# Shaping a minibinder against mannose-6-phosphate isomerase

Our target is mannose-6-phosphate isomerase, with this sequence: MKKINVKEKLEKFSDYWSPRIVGELNGQQVKLAKLKGEFIWHSHEEEDEMFWIVKGKLKIEFKDKIVEIKENEFFIVPRGVEHKPIAEDEVHVMLFEPASTKHTGNEKHRLTNNDQEHL

The site consists mostly of loops, with a few strand residues. Facing it is a 92-residue helical minibinder, which starts as: QSPQAREVDRLWAIYERLVALYRAGRYRAAERGVRRAQRRARRGLRKVEALIAGDPGASPALAKDRREASIAIQGHLYLFRRLMREVRRKLQ

Structure prediction before any mutation:
């Protein structure tokens, strides 16, 4: 058991839209990411998505409104809801979402290119 | 439109087609397509990053275009990763 320093973990990478796993509990993963730019409209069919803002601010556009999320706020986008994230400046976020299903050794080799990086 | 911006548009179109496969229940086809799309996006990212590194004297407009393409391609890699997760849940 070790505590995780979120700021220290965020200092270890600089790419955008590439979440790193920093913890796991109850089949869910705690991930950190840096986001920048206006993203595209999309939805996730089977997963809710939490955006917790560690630094900066994130706007999320929905069909009927825009939500602005500031430092130490979080917002949960329900599954099936189309949204467009907008990070006018670099934003640091914490994500909480289900872990990927583990596969057998043979399936693991075929699927490892898609696994997210642990920090 | 720059070659990098065209590649971003192509990745968007690929993503839409793969989502359509997923929604139609074509999970193995979607898995194969996502794998190919990821390889393509990684190649595109390496190319644009090499252009950024190799041309520090680029005009402000060109430099901005390249940075925006890099960010957009990284965003598409994120979407492909998430789609693959959903596809694999259906295949397990």
């Amino acid at each position: 058991m070790k505590k995780i320093n979120v700021k220290e973990k965020l200092e270890k990478f600089s790419d955008y839209w590439s979440p790193r796993i920093v913890g796991e509990l109850n089949g869910q993963q705690v991930k950190l990411a840096k986001l920048k730019g206006e993203f595209i409209w999309h939805s996730h069919e089977e997963e809710d998505e939490m955006f917790w803002i560690v630094k900066g601010k994130l706007k999320i556009e929905f069909k009927d409104k825009i939500v602005e999320i500031k430092e130490n706020e979080f917002f949960i986008v329900p599954r099936g809801v189309e949204h467009k994230p907008i990070a006018e400046d670099e934003v640091h976020v914490m994500l909480f979402e289900p872990a990927s299903t583990k596969h057998t050794g043979n399936e693991k080799h075929r699927l490892t290119n898609n696994d997210q990086e642990h920090l | 439109q720059s070659p990098q911006a065209r590649e971003v548009d192509r990745l968007w179109a690929i993503y839409e087609r793969l989502v359509a496969l997923y929604r139609a229940g074509r999970y193995r086809a979607a898995e194969r397509g996502v794998r190919r799309a990821q390889r393509r996006a990684r190649r595109g990212l390496r190319k644009v990053e090499a252009l950024i590194a190799g041309d520090p004297g680029a005009s402000p407009a060109l430099a901005k275009d390249r940075r925006e393409a890099s960010i957009a391609i990284q965003g598409h890699l994120y979407l492909f990763r998430r789609l693959m997760r959903e596809v694999r849940r259906k295949l397990q």

The target offers an aromatic patch at Y16 and W17, a stretch from F39 to H44 rich in rings and hydrophobic groups, and an acidic cluster of E45, E46, E47, E49 and E97. The binder meets them mainly with helix 3, flanked by contacts from helices 1 and 2.

Each round mutates the parent, meaning the best design so far, and is judged against it. All structures and binding outcomes here come from prediction, and none is measured.

## 1. R82→K

If you try R82→K in the binder, what do you anticipate for binding? An improvement is predicted.

On helix 3, R82 forms salt bridges with the target's E47, E49 and E97 and rests against its H44. Lysine keeps these contacts, though it gives up a hydrogen bond to H44. The binder's Y15, R23 and E86 also gain contacts with the target's H42, S43 and H44, respectively. A compact ammonium group may fit the acidic cluster better than arginine's broad tip. K82 is carried forward.

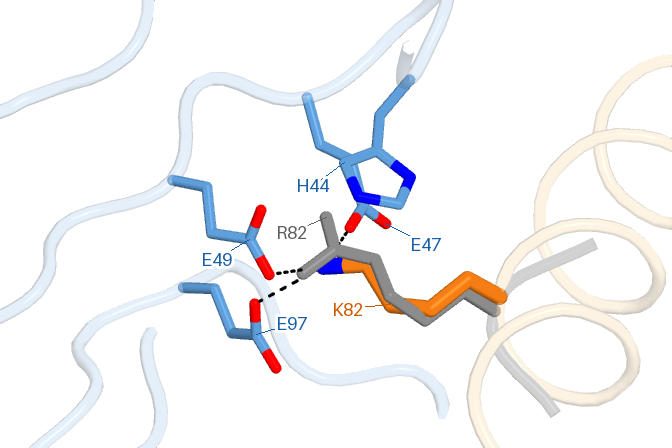
R82→K, with the old side chain gray, the new one orange, and target residues H44, E47, E49 and E97 blue. Dashes in these pictures mark polar contacts in a single prediction; a bond that most other predictions lack is treated as absent in the text.

## 2. E16→Y

Gain, loss or no change from E16→Y? A predicted gain.

The binder's E16, on helix 1, has no lasting partner on the target. Tyrosine lies against the target's I40 and hydrogen-bonds to the backbone of W41, plausibly because it offers both a hydrophobic ring and a hydroxyl. It joins the parent.

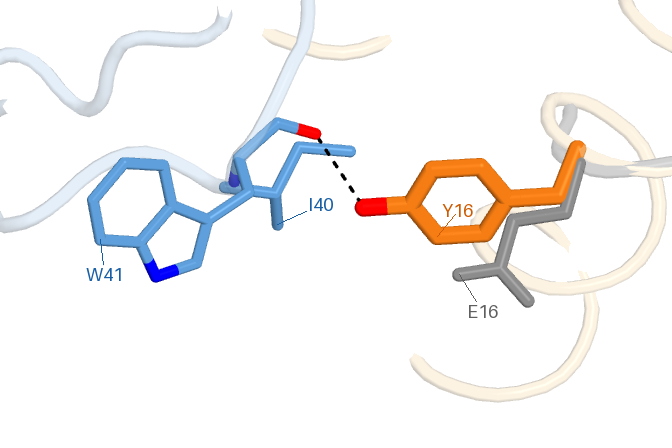
E16→Y beside target residues I40 and W41.

## 3. E86→K

Is E86→K worth making in the binder? Probably not; predicted binding falls steeply.

E86, on helix 3, nestles against the target's H44, E45 and E46 and hydrogen-bonds to the backbone of the latter two. With lysine, no reliable bound arrangement emerges. A positive charge looks attractive near so many glutamates, but lysine cannot accept hydrogen bonds from the backbone, and local fit may outweigh charge. The parent stays.

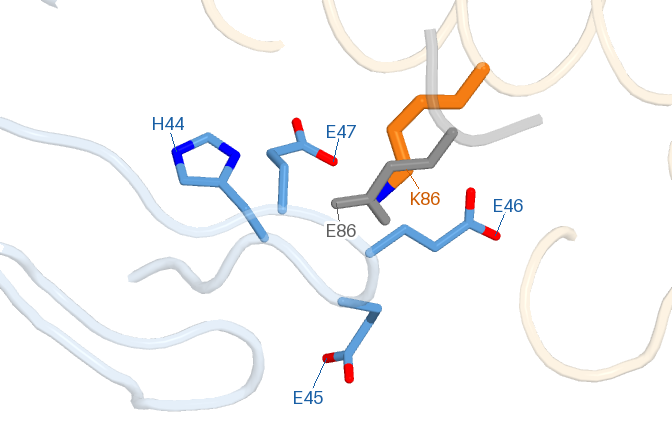
E86→K with target residues H44, E45, E46 and E47.

## 4. Y16→L/L79→T

What would you expect from Y16→L/L79→T? A large decline in predicted binding.

In the parent, binder Y16 engages the target's I40 and W41, while L79 on helix 3 sits against the target's F39, I40 and H42. The variant cannot be placed with confidence. Leucine lacks tyrosine's hydroxyl, and threonine is smaller and more polar than leucine, so either mutation could be responsible. Neither is kept.

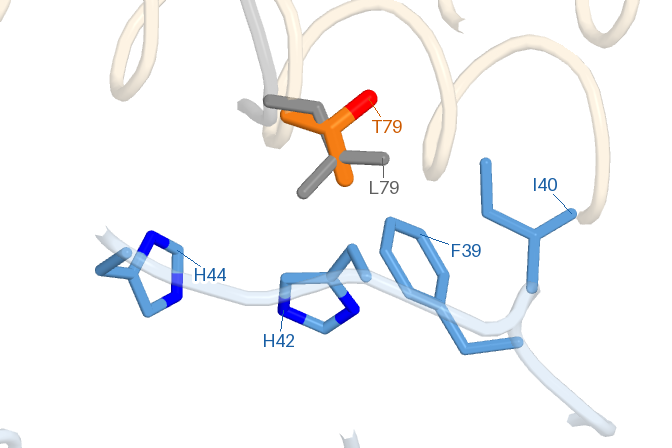
L79→T among target residues F39, I40, H42 and H44.

## 5. L79→N

Does L79→N bring gain, loss or no change? A heavy loss is predicted.

Now position 79 changes alone, and the binder's placement is again uncertain. Asparagine is close to leucine in size, but its polar amide is probably costly to bury against the target's F39, I40 and H42. We keep leucine.

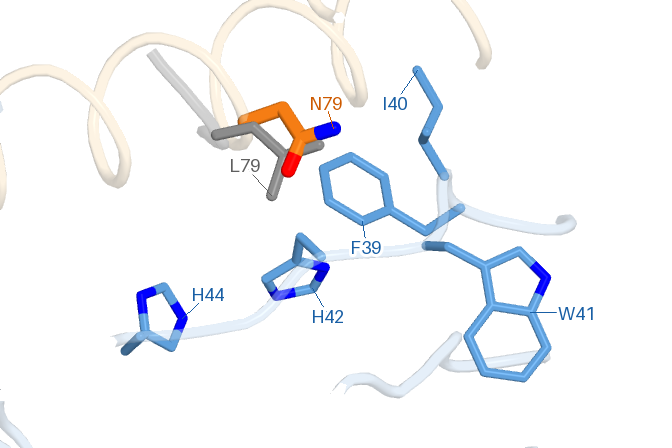
L79→N among target residues F39, I40, W41, H42 and H44.

## 6. R42→P

Consider R42→P: is it worthwhile? Probably not; binding is expected to weaken.

R42, on helix 2, only grazes the target's N114, and proline makes no persistent contact. So small a contact hardly explains the decline. Proline may instead disturb the helix, since it lacks a backbone amide hydrogen. R42 remains.

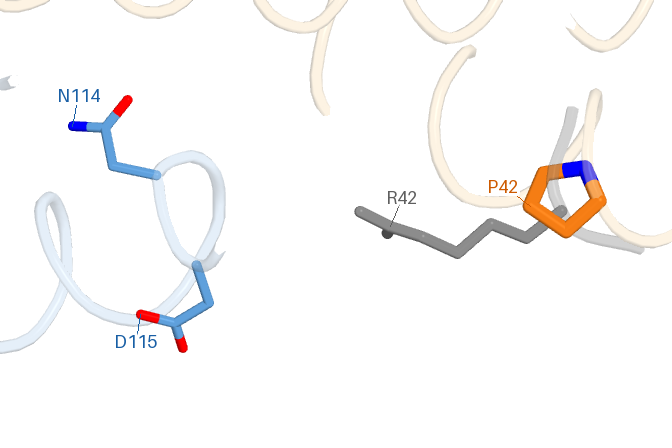
R42→P near target residues N114 and D115.

## 7. I71→Y

If you put I71→Y into the binder, what happens to binding? It is predicted to decline sharply.

I71, on helix 3, touches the target's Y16 and K36, and tyrosine retains only the first. Farther along, binder Y78 loses contact with target F39, and binder E86 comes close to the like-charged target E47. The bulkier ring may shift how the whole helix sits. The parent is unchanged.

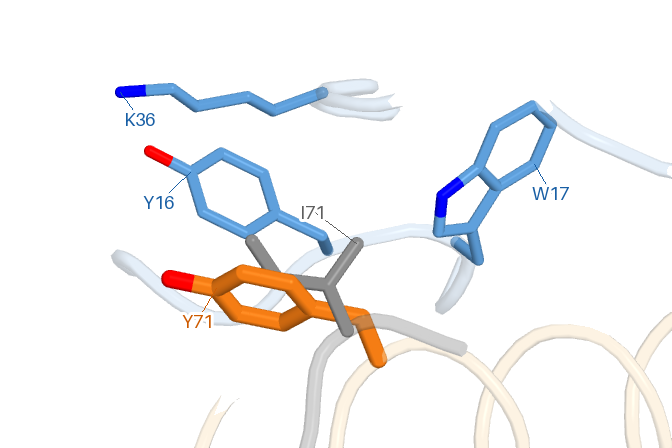
I71→Y beside target residues Y16, W17 and K36.

## 8. R35→M/E86→K

Gain, loss or no change from R35→M/E86→K? A large computed loss.

R35, on helix 2, has no stable contact with the target, whereas E86 holds the target's H44 to E46 loop. The variant yields no convincing complex and is set aside. E86→K alone does similar damage, so it could account for the result, leaving the effect of R35→M unknown.

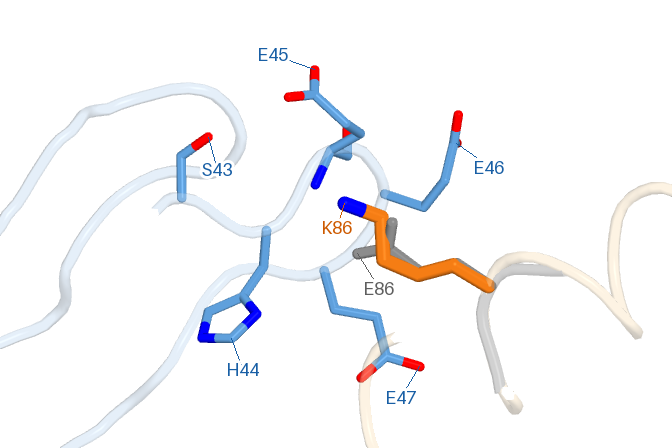
E86→K, overlaid on the parent's pose, with target residues S43 through E47.

## 9. R85→K

Would R85→K be worth a try? Probably, yes. A gain in binding is predicted.

R85, on helix 3, forms a salt bridge with the target's E47 and hydrogen-bonds to its S100 and the backbone of P98. Lysine keeps the E47 and P98 bonds, loses the S100 hydrogen bond and lies against E47 and S100. Both side chains sit near the target's positive K31, so a snugger fit seems a likelier reason than relief of repulsion. K85 enters the parent.

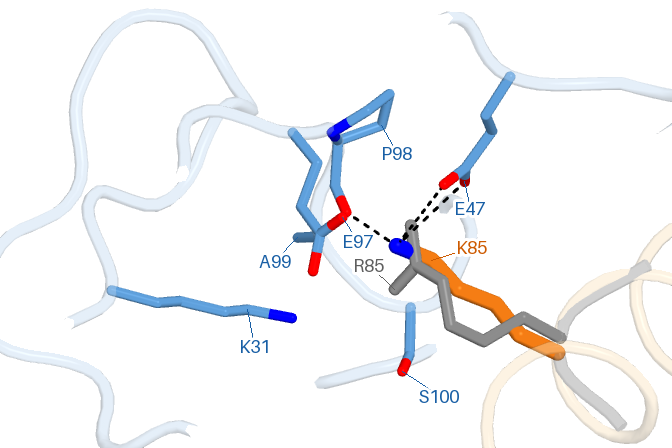
R85→K with target residues K31, E47, E97, P98, A99 and S100.

## 10. R81→L/K90→H

What outcome do you anticipate from R81→L/K90→H? A decline in modelled binding.

Both positions lie on helix 3. Leucine keeps R81's contact with the target's Q116 and adds D115, while histidine replaces K90's salt bridge to target E46 with a hydrogen bond. Binder Q38 also loses its hydrogen bond to target N114. Removing positive charge beside an acidic surface may be the cost, though we cannot divide it between the mutations. Both are dropped.

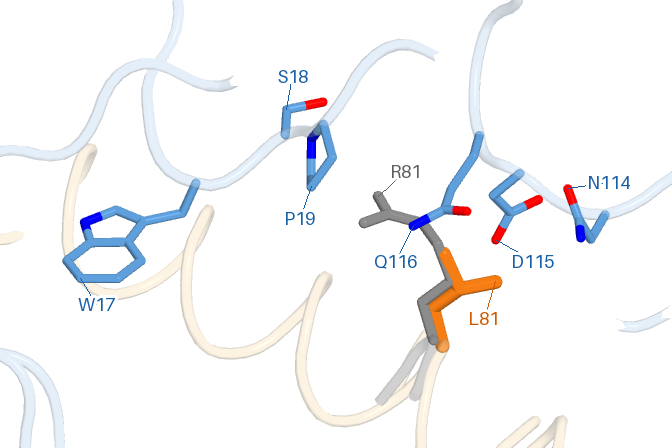
R81→L near target residues W17, P19, N114, D115 and Q116.

## 11. G75→V

Is G75→V a gain, a loss or neither? A severe loss is predicted.

G75, on helix 3, just brushes the target's W17 and F39. With valine, the binder has no dependable position on the target. Glycine probably lets the helix approach these rings closely, leaving no room for a branched side chain. G75 stays.

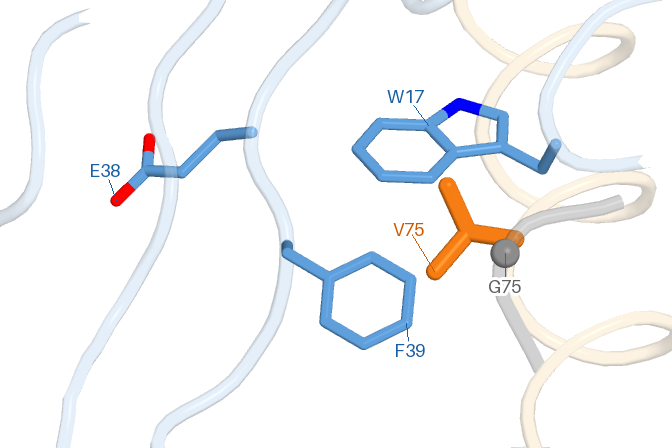
G75→V beside target residues W17, E38 and F39.

## 12. Y22→H

How about Y22→H: is it worth it? Not for binding; essentially no change is expected.

Y22, on helix 1, leans on the target's E45 and hydrogen-bonds to E46. Histidine maintains neither contact, but binder R89 gains a salt bridge with target E46, which may compensate. The parent keeps tyrosine.

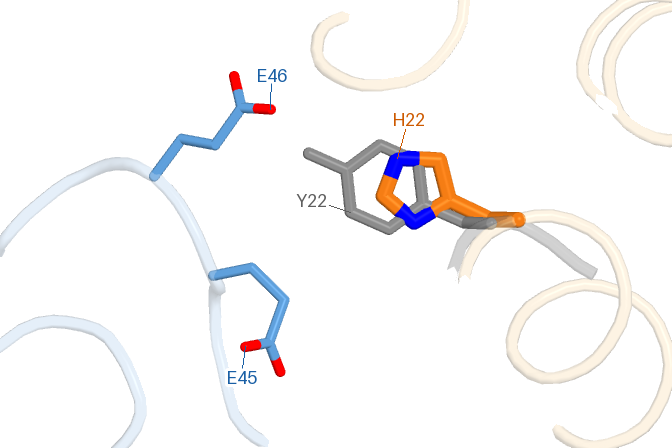
Y22→H near target residues E45 and E46.

## 13. E86→Y

If you try E86→Y, where does binding go? Down, by prediction.

Tyrosine covers the target's H44, E45 and E46 as glutamate does, and also reaches E47, hydrogen-bonding there instead of to the E45 backbone. Binder Y22 and R23 gain contacts with this loop, but binder Y15 loses target I40. The ring may be accommodated at some expense to helix 1, although the contacts do not settle this. The parent stands.

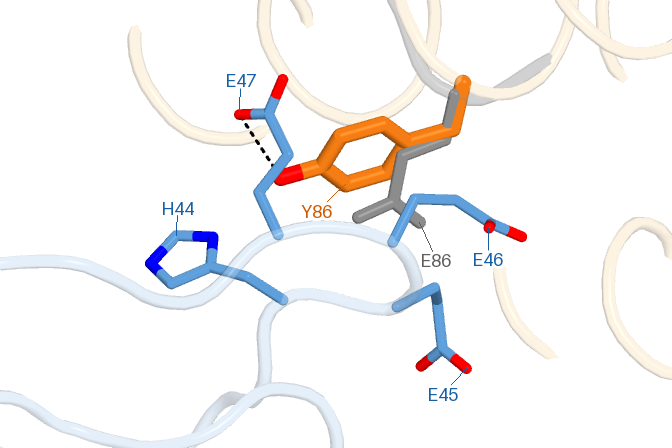
E86→Y with target residues H44, E45, E46 and E47.

## 14. K82→Y

Gain, loss or no change from K82→Y? A predicted loss.

Tyrosine still touches the target's H44 and hydrogen-bonds to E97, but lysine's salt bridges to E47, E49 and E97 disappear. A neutral ring is presumably a poor substitute for a positive charge among these carboxylates. K82 is retained.

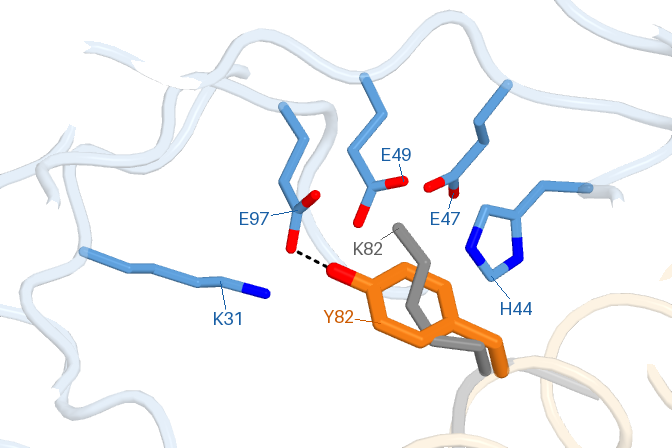
K82→Y among target residues K31, H44, E47, E49 and E97.

## 15. R42→L/E86→K

Is the pair R42→L/E86→K worth making? Probably not; binding is predicted to drop a long way.

In this parent, R42 hydrogen-bonds to the backbone of target N113, and E86 to that of target E45. The variant's complex is too uncertain to read contacts from. Every variant with K86 behaves this way, which points to the lysine and tells us little about L42. Neither goes forward.

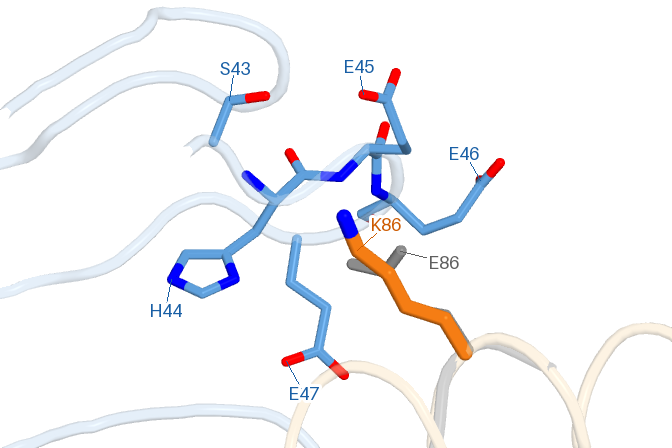
E86→K, overlaid on the parent's pose, beside target residues S43 through E47.

## 16. W12→V/E86→Y

What do you anticipate from W12→V/E86→Y? An improvement in predicted binding.

On helix 1, valine touches the target's I40, as tryptophan does. Y86 again spans the target's H44 to E47, trading the E45 backbone hydrogen bond for one to E47. Binder H76 gains contact with target I40 and binder Y22 with target E46, while binder Y16 and Y78 lose their packing against I40 and F39, respectively.

Since E86→Y alone sets this same parent back, W12→V helps when Y86 is present, perhaps because the smaller residue lets the helices settle around I40. We have no result for valine alone. Both mutations are kept.

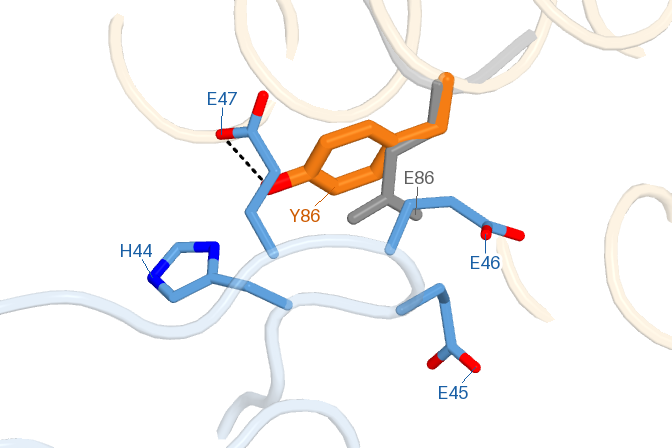
E86→Y beside target residues H44, E45, E46 and E47.

## What this target wants

The best design carries W12→V/E16→Y/R82→K/R85→K/E86→Y. Its interface is modelled with confidence, and it is predicted to bind far better than the start.

Its sequence is: QSPQAREVDRLVAIYYRLVALYRAGRYRAAERGVRRAQRRARRGLRKVEALIAGDPGASPALAKDRREASIAIQGHLYLFRKLMKYVRRKLQ

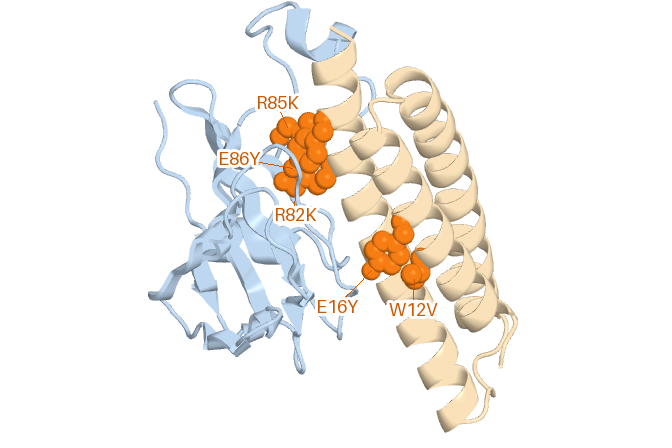
The final complex, with the target pale blue, the binder pale orange and side chains that differ from the start as orange spheres.

The predictions favor a helix 3 that fits closely along its first stretch: I71 against the target's Y16 and K36, tiny G75 by its W17 and F39, and hydrophobic L79 against its F39, I40 and H42. Farther along they favor positive charge facing the target's glutamates, with lysine preferred to arginine at binder positions 82 and 85, and R89 and K90 adding salt bridges.

On helix 1 they favor a tyrosine at 16 that reaches the backbone of target W41, while position 22 tolerates histidine. Binder position 86 takes glutamate, or tyrosine when paired with valine at 12.

They disfavor added bulk at binder positions 71 and 75, a polar residue at 79, a neutral ring at 82, proline at 42 and lysine at 86, however acidic the neighboring loop looks.